The target is a bacterial transcriptional regulator of the ArsR family. The site a nanobody is modelled against combines a helical surface with neighbouring strands and loops.

Target sequence: MEKDYEKDARIFKAFCDPNRLKILDILKVGEYCACKLLDILDVSQSTLSHHMKILTDSGIVNVRKEGKWSHYSLSEDGIQIAIDYLSQMK

Starting nanobody: EVQLVESGGGLVQPGRSLTLSCAASGFTVDKAFMGWYRQAPGKQRELVAAIIVDITSYADSVKGRFTISRDNAKNSIYLQMNSLRPEDTALYYCARDRYTRGTMDEVWGQGTQVTVSS

The target's helices present hydrophobic Ile26, Val29 and Ile40 among charged Lys22, Lys36 and Asp39, while its strands supply Glu31, Tyr32, Cys33, Arg64 and His71. Numbering is sequential along each chain and follows no antibody scheme. Each mutant is compared with the template, the best design so far. All structures and outcomes here come from computation, and none from a binding experiment.

Problem: What does M104Y, in the nanobody's CDR3 loop, do to the starting design?

Solution: Predicted binding is about the same, so the template stays. Met104 only grazes the target's Lys36, and tyrosine finds no lasting partner. A backbone hydrogen bond from binder Arg101 to target Glu31 disappears at no evident cost.

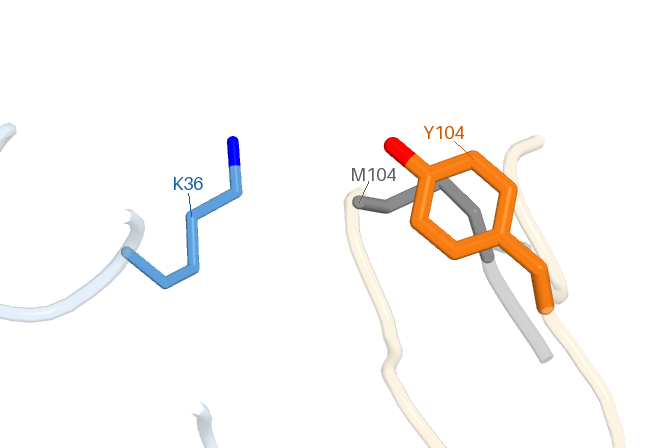
M104Y beside target Lys36, with the old side chain in gray, the new one in orange and the target in blue. Here and below, any dashes link polar atoms that lie close in one sampled model; a bond that most other predictions lack is treated as absent in the text.

Problem: How does S57D, which adds a negative charge to CDR2, fare?

Solution: This mutant is a poorer predicted binder and is set aside. Ser57 rests against the target's Ile40, whereas the aspartate mutant cannot be placed reliably on the target. Repulsion from the nearby target Asp39 is plausible, but there are no dependable contacts to confirm it.

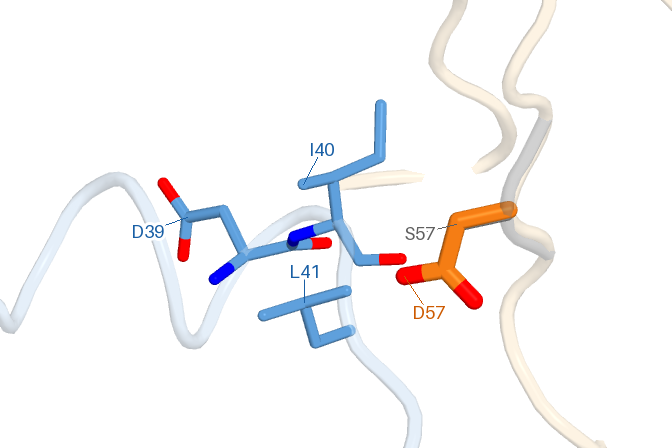
S57D laid onto the template's pose, near target Asp39, Ile40 and Leu41.

Problem: What happens when Y99Q trades an aromatic ring in CDR3 for an amide?

Solution: The result is a far better predicted binder, which becomes the template. Tyr99 lay against the target's Cys33 and His71; Gln99 instead meets Gly30 and Tyr32 and hydrogen-bonds to the backbone of Val29. Its binder neighbour Thr100 now pairs backbone to backbone with target Glu31 and gains side-chain hydrogen bonds to Glu31 and His71. The benefit probably comes from the loop settling into a new position along the target's strand.

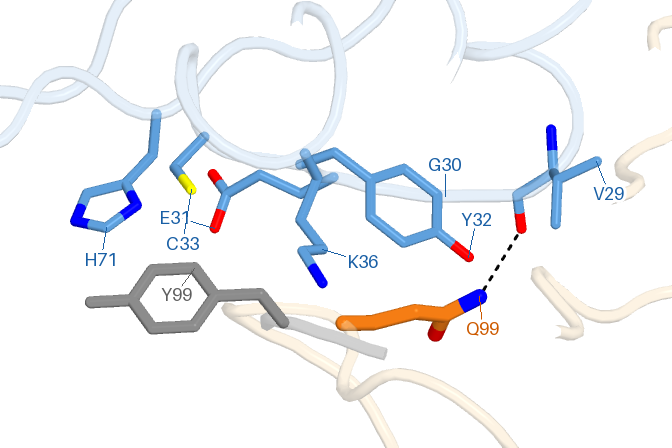
Y99Q among target Val29, Gly30, Glu31, Tyr32, Cys33 and His71.

Problem: With Gln99 in place, what is the effect of M104Y?

Solution: The mutant is a comparable predicted binder, and Met104 is kept. Neither methionine nor tyrosine holds a steady contact with the target here, which suggests that this part of CDR3 lies outside the working interface.

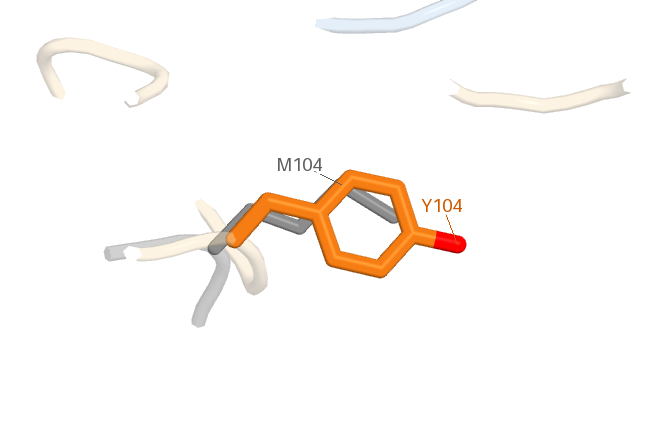
M104Y, with no target residue close enough to draw.

Problem: R101D reverses a charge in CDR3. Which way does the prediction move?

Solution: It moves toward better binding, and Asp101 joins the template. Both residues lean on the target's Glu31 and hydrogen-bond to it through their backbone, but Arg101 also pressed against the like-charged target Arg64. Aspartate ends that encounter, although it brings its own charge close to Glu31. Binder Gln99 gains a hydrogen bond to target Tyr32, and the backbone of binder Thr100 gains one to Arg64. These gains and the relief near Arg64 seem to outweigh the new repulsion.

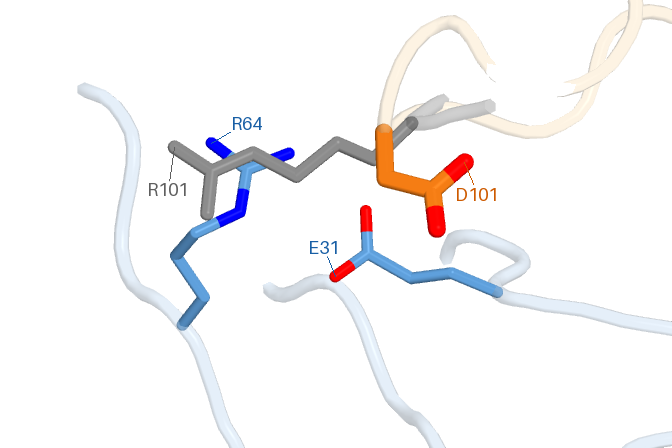
R101D with target Glu31 and Arg64.

Problem: What follows from S57G, which removes a CDR2 side chain altogether?

Solution: A better predicted binder follows, and the mutation is carried forward. In the template, Ser57 hydrogen-bonds to the backbone of target Asp39 and sits against Ile40. Glycine hardly reaches either, but binder Ala50 now meets Ile40. A closer fit or glycine's backbone freedom may repay the lost bond, though the contacts do not settle the cause.

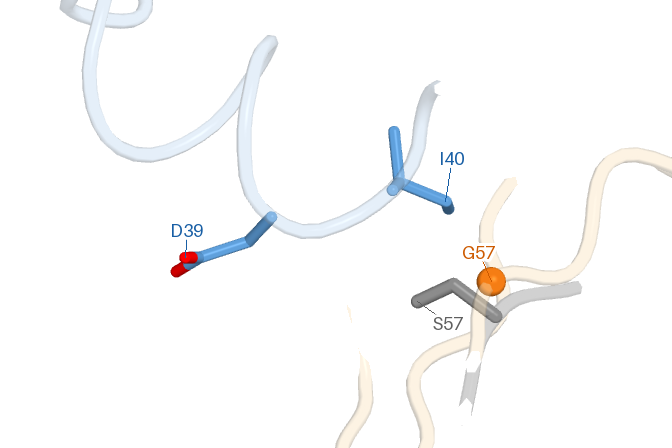
S57G next to target Asp39 and Ile40.

Problem: T100V replaces a hydroxyl in CDR3 with a methyl group. How does the mutant compare?

Solution: It is a far poorer predicted binder, so Thr100 stays. Valine touches the target's Glu31 and His71 but loses threonine's hydrogen bonds to them, along with the backbone bonds to Glu31 and Arg64. Hydrogen bonds from binder Tyr37, Gln99 and Asp101 to target Lys36, Val29 and Glu31, respectively, also go. Because valine and threonine have nearly the same shape, the hydroxyl is the likely difference.

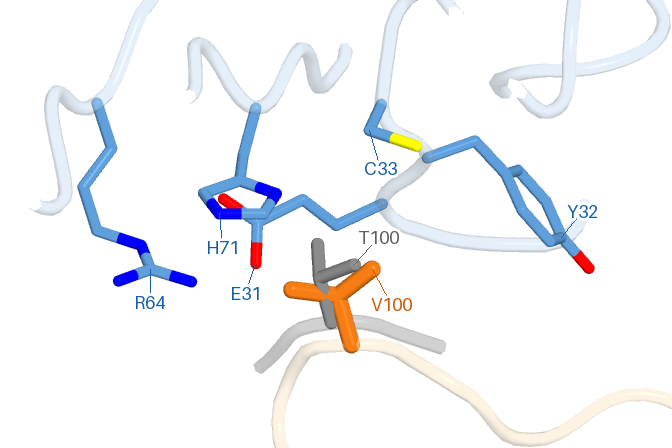
T100V facing target Glu31, Arg64 and His71.

Problem: What does a long, positive side chain do at the same position, in T100K?

Solution: Predicted binding is much poorer, and the template is unchanged. Lysine forms a salt bridge with the target's Glu66 and stays against His71, but threonine's hydrogen bonds are gone, as is the backbone bond from binder Asp101 to target Glu31. An ion pair on a flexible side chain appears to be a poor substitute for that network.

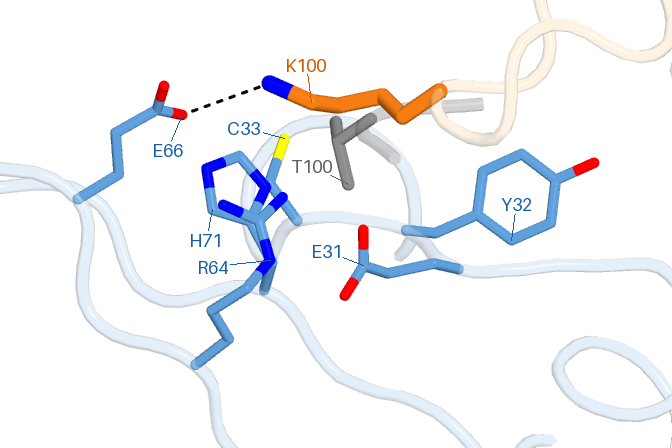
T100K with target Glu31, Arg64, Glu66 and His71.

Problem: How does the design respond to G57N, a short amide in CDR2?

Solution: The two are about equal as predicted binders, and glycine is retained. Asn57 hydrogen-bonds to the backbone of target Asp39 and lies against Ile40, both of which glycine only skims, while binder Ala50 loses touch with Ile40. Serine made the same contacts yet trailed glycine, so these alone do not explain why asparagine keeps pace.

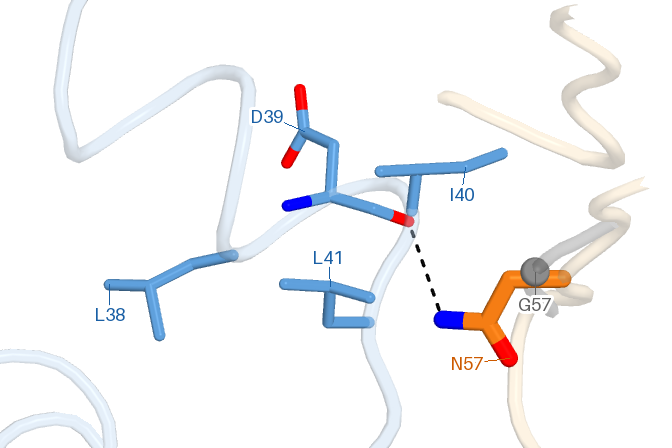
G57N near target Leu38, Asp39, Ile40 and Leu41.

Problem: Q99Y restores the original CDR3 tyrosine in the present template. What is the outcome?

Solution: The reversion gives a poorer predicted binder and is dropped. Tyrosine now occupies glutamine's place, hydrogen-bonding to the backbone of target Val29 and touching Val29, Gly30 and Tyr32. It lacks glutamine's hydrogen bond to Tyr32, which suggests that the slimmer amide, able both to donate and to accept, suits this spot better.

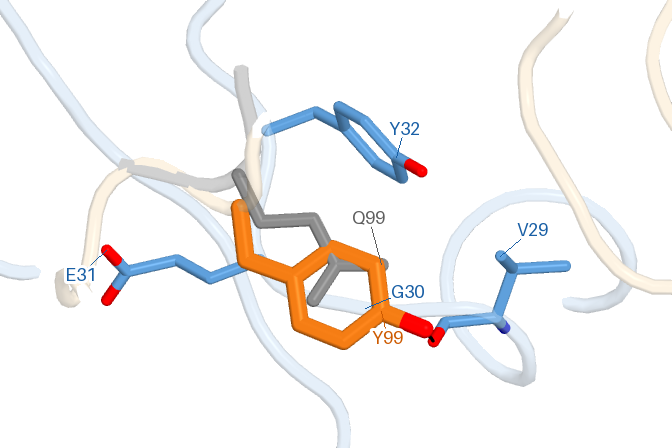
Q99Y alongside target Val29, Gly30, Glu31 and Tyr32.

Problem: What comes of placing an aromatic ring in CDR2 with G57Y?

Solution: This makes a far poorer predicted binder, and Gly57 remains. Tyrosine lies against the target's Asp39 and Ile40, which glycine scarcely reached. However, binder Leu47 loses Asp39, and binder Ala50 and Ile52 lose Ile40. The ring probably acts as a wedge, holding its neighbours off the helix.

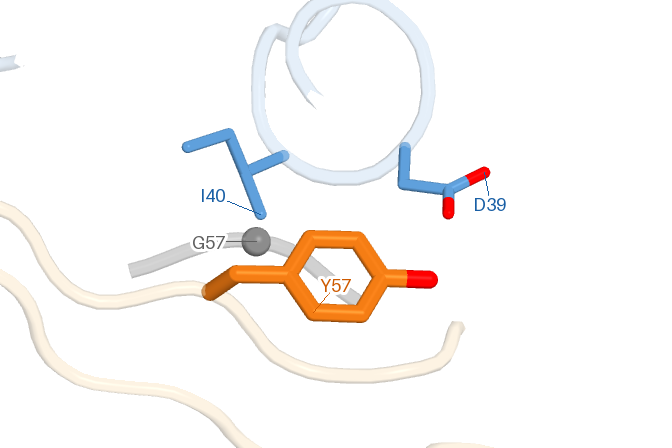
G57Y with target Asp39 and Ile40.

Problem: I55L moves the branch point of a hydrophobic CDR2 side chain. Does it matter?

Solution: Yes, the mutant is a better predicted binder and takes over as the template. Leucine touches the same target residues as isoleucine: Lys22, Ile26 and Ile40. Elsewhere, binder Ala50 leaves Ile40 and binder Asp97 comes near the like-charged target Asp39, neither an obvious benefit. Leucine's shape may fit the patch more comfortably, but the contacts do not explain the gain.

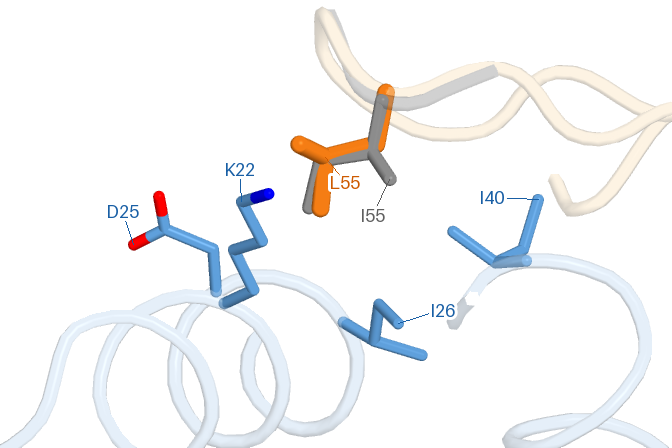
I55L amid target Lys22, Asp25, Ile26 and Ile40.

Problem: How does T100Y, which carries the CDR3 hydroxyl out on a ring, perform?

Solution: Tyrosine yields a poorer predicted binder and is not kept. Of threonine's contacts, only the packing against target His71 survives, and binder Gln99 lets go of the target's Val29 backbone and Gly30. A hydroxyl apparently needs to sit close to the backbone to serve here.

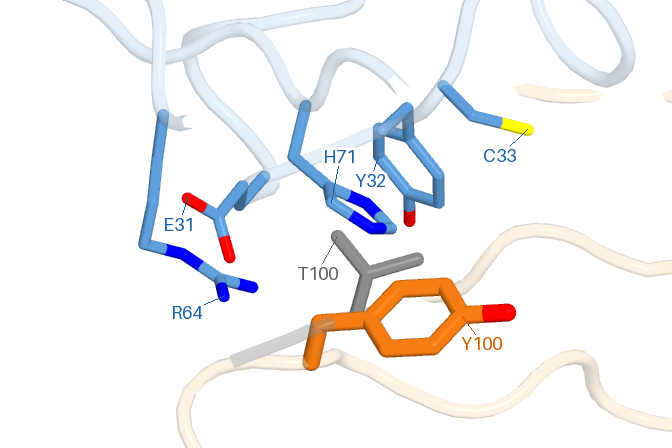
T100Y opposite target Glu31, Arg64 and His71.

Problem: What is the effect of F33S, which puts a small polar residue in CDR1?

Solution: The mutant is a much poorer predicted binder, so Phe33 stays. Its ring spans the target's Ile26, Tyr32, Lys36 and Ile40, whereas serine reaches only Tyr32. The hydrogen bond from binder Tyr37 to target Lys36 is lost too. The mutation likely leaves a hollow in the hydrophobic centre of the interface.

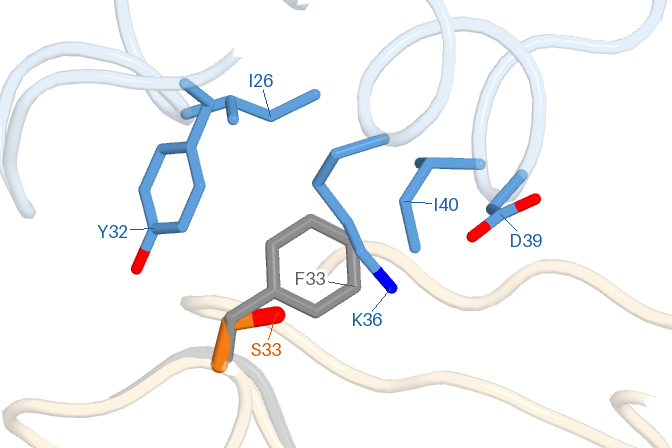
F33S among target Ile26, Tyr32, Lys36, Asp39 and Ile40.

Problem: Now that CDR2 carries Leu55, what does bringing back serine with G57S do?

Solution: It produces a poorer predicted binder, leaving the template as it is. Serine regains its hydrogen bond to the backbone of target Asp39 and its packing against Ile40. Yet the binder's framework loses the Tyr37 hydrogen bond to target Lys36 and a salt bridge from Lys63 to target Asp42. The local gain may come at the price of a shift in how the nanobody sits.

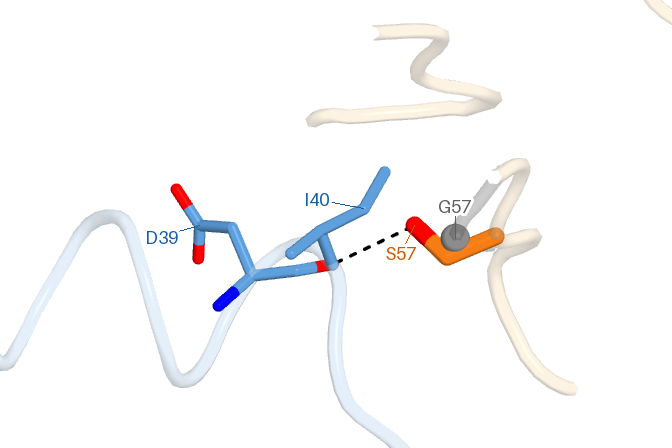
G57S beside target Asp39 and Ile40.

Problem: Where does G57Q, with a longer amide than asparagine, stand?

Solution: It falls below the template as a predicted binder and is discarded. Glutamine makes fuller contact than glycine with target Asp39 and Ile40, but lacks asparagine's hydrogen bond to the backbone. The links from binder Tyr37 and Lys63 to target Lys36 and Asp42 again disappear, which may account for the decline.

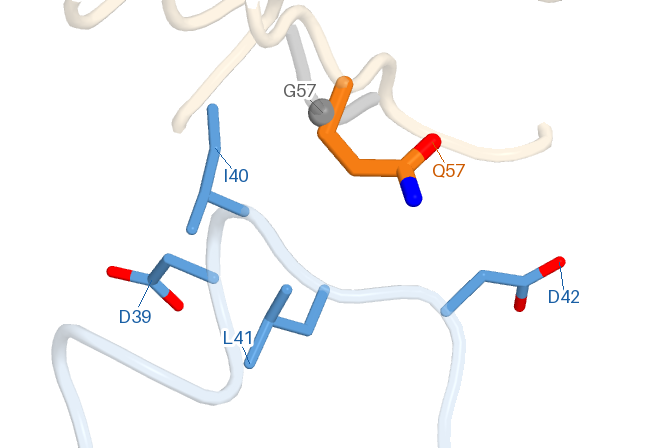
G57Q near target Asp39, Ile40, Leu41 and Asp42.

Problem: T56I makes the adjacent CDR2 position more hydrophobic. What changes?

Solution: Predicted binding is essentially unchanged, and Thr56 is kept. Threonine and isoleucine both merely brush the target's Ile40, so the added hydrophobic surface presumably has little to bury itself against.

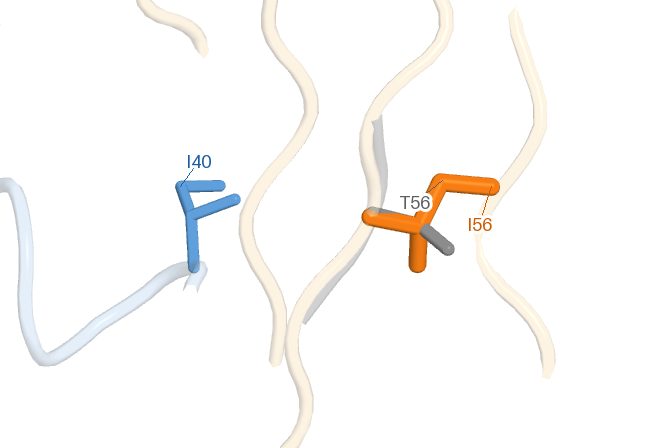
T56I with target Ile40.

Problem: What does T100R, which brings a guanidinium group into CDR3, do to the design?

Solution: Arginine makes it a far poorer predicted binder, and threonine stays. The mutant keeps the backbone hydrogen bonds to target Glu31 and Arg64, touches Glu31 and His71, and adds a salt bridge to Glu66. Missing are threonine's side-chain hydrogen bonds to Glu31 and His71, and the bond from binder Gln99 to target Tyr32. Valine, lysine and tyrosine also lack those threonine bonds, which points to them as the feature that matters.

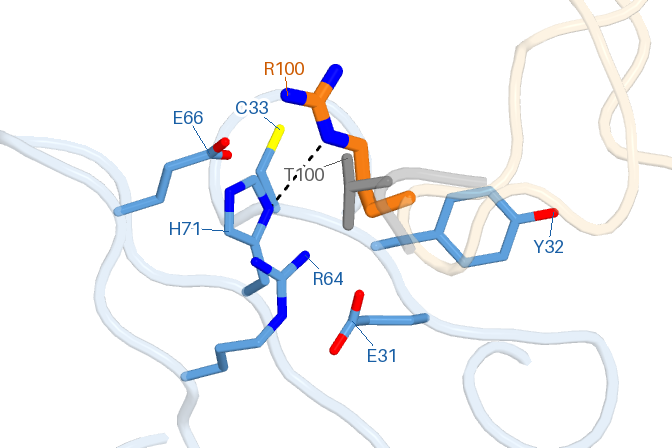
T100R facing target Glu31, Arg64, Glu66 and His71.

Problem: How does L55R, a positive charge in CDR2, compare with the template?

Solution: It is a far poorer predicted binder and is not adopted. Leucine covers the target's Lys22, Ile26 and Ile40, while arginine keeps only Lys22, whose charge it shares. Lost hydrophobic packing and added repulsion probably both contribute.

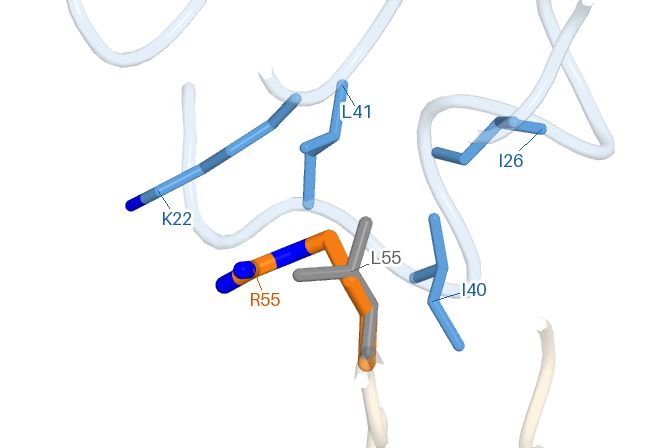
L55R near target Lys22, Ile26, Ile40 and Leu41.

The best design overall is I55L/S57G/Y99Q/R101D, a far better predicted binder than the starting nanobody, with a confidently modelled interface.

Final sequence: EVQLVESGGGLVQPGRSLTLSCAASGFTVDKAFMGWYRQAPGKQRELVAAIIVDLTGYADSVKGRFTISRDNAKNSIYLQMNSLRPEDTALYYCARDRQTDGTMDEVWGQGTQVTVSS

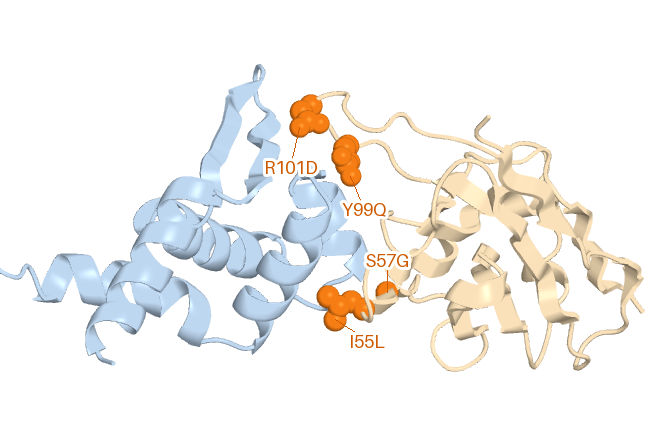
The final complex, with the target in pale blue, the nanobody in pale orange and the side chains that differ from the start as orange spheres.

Against the target's helices, the predictions favor hydrophobic cover for Ile26 and Ile40. The binder supplies it with the ring of Phe33 and the aliphatic Ile52, both of which also reach target Tyr32, and with position 55, where leucine is preferred to isoleucine. Around this centre, binder Tyr37 and Asp97 hold target Lys36, binder Leu47 rests on target Asp39, and binder Lys63 pairs with target Asp42. These surrounding positions and Ile52 are not tested by mutation.

Along the target's strands, the predictions favor precisely placed polar groups in CDR3. Gln99 offers an amide to the target's Val29 backbone and Tyr32, and Thr100 offers a short hydroxyl-bearing side chain to Glu31 and His71. At binder position 101, near target Arg64, aspartate is preferred to arginine. In CDR2, position 57 does best as glycine, with only asparagine matching it among the residues tried, while the mutations at 56 and 104 make little difference.

The predictions argue against shrinking binder Phe33 to serine, putting a positive charge at 55, or placing serine, aspartate, glutamine or especially tyrosine at 57. They also argue against giving up the hydrogen bonds of Thr100, even in exchange for a new salt bridge.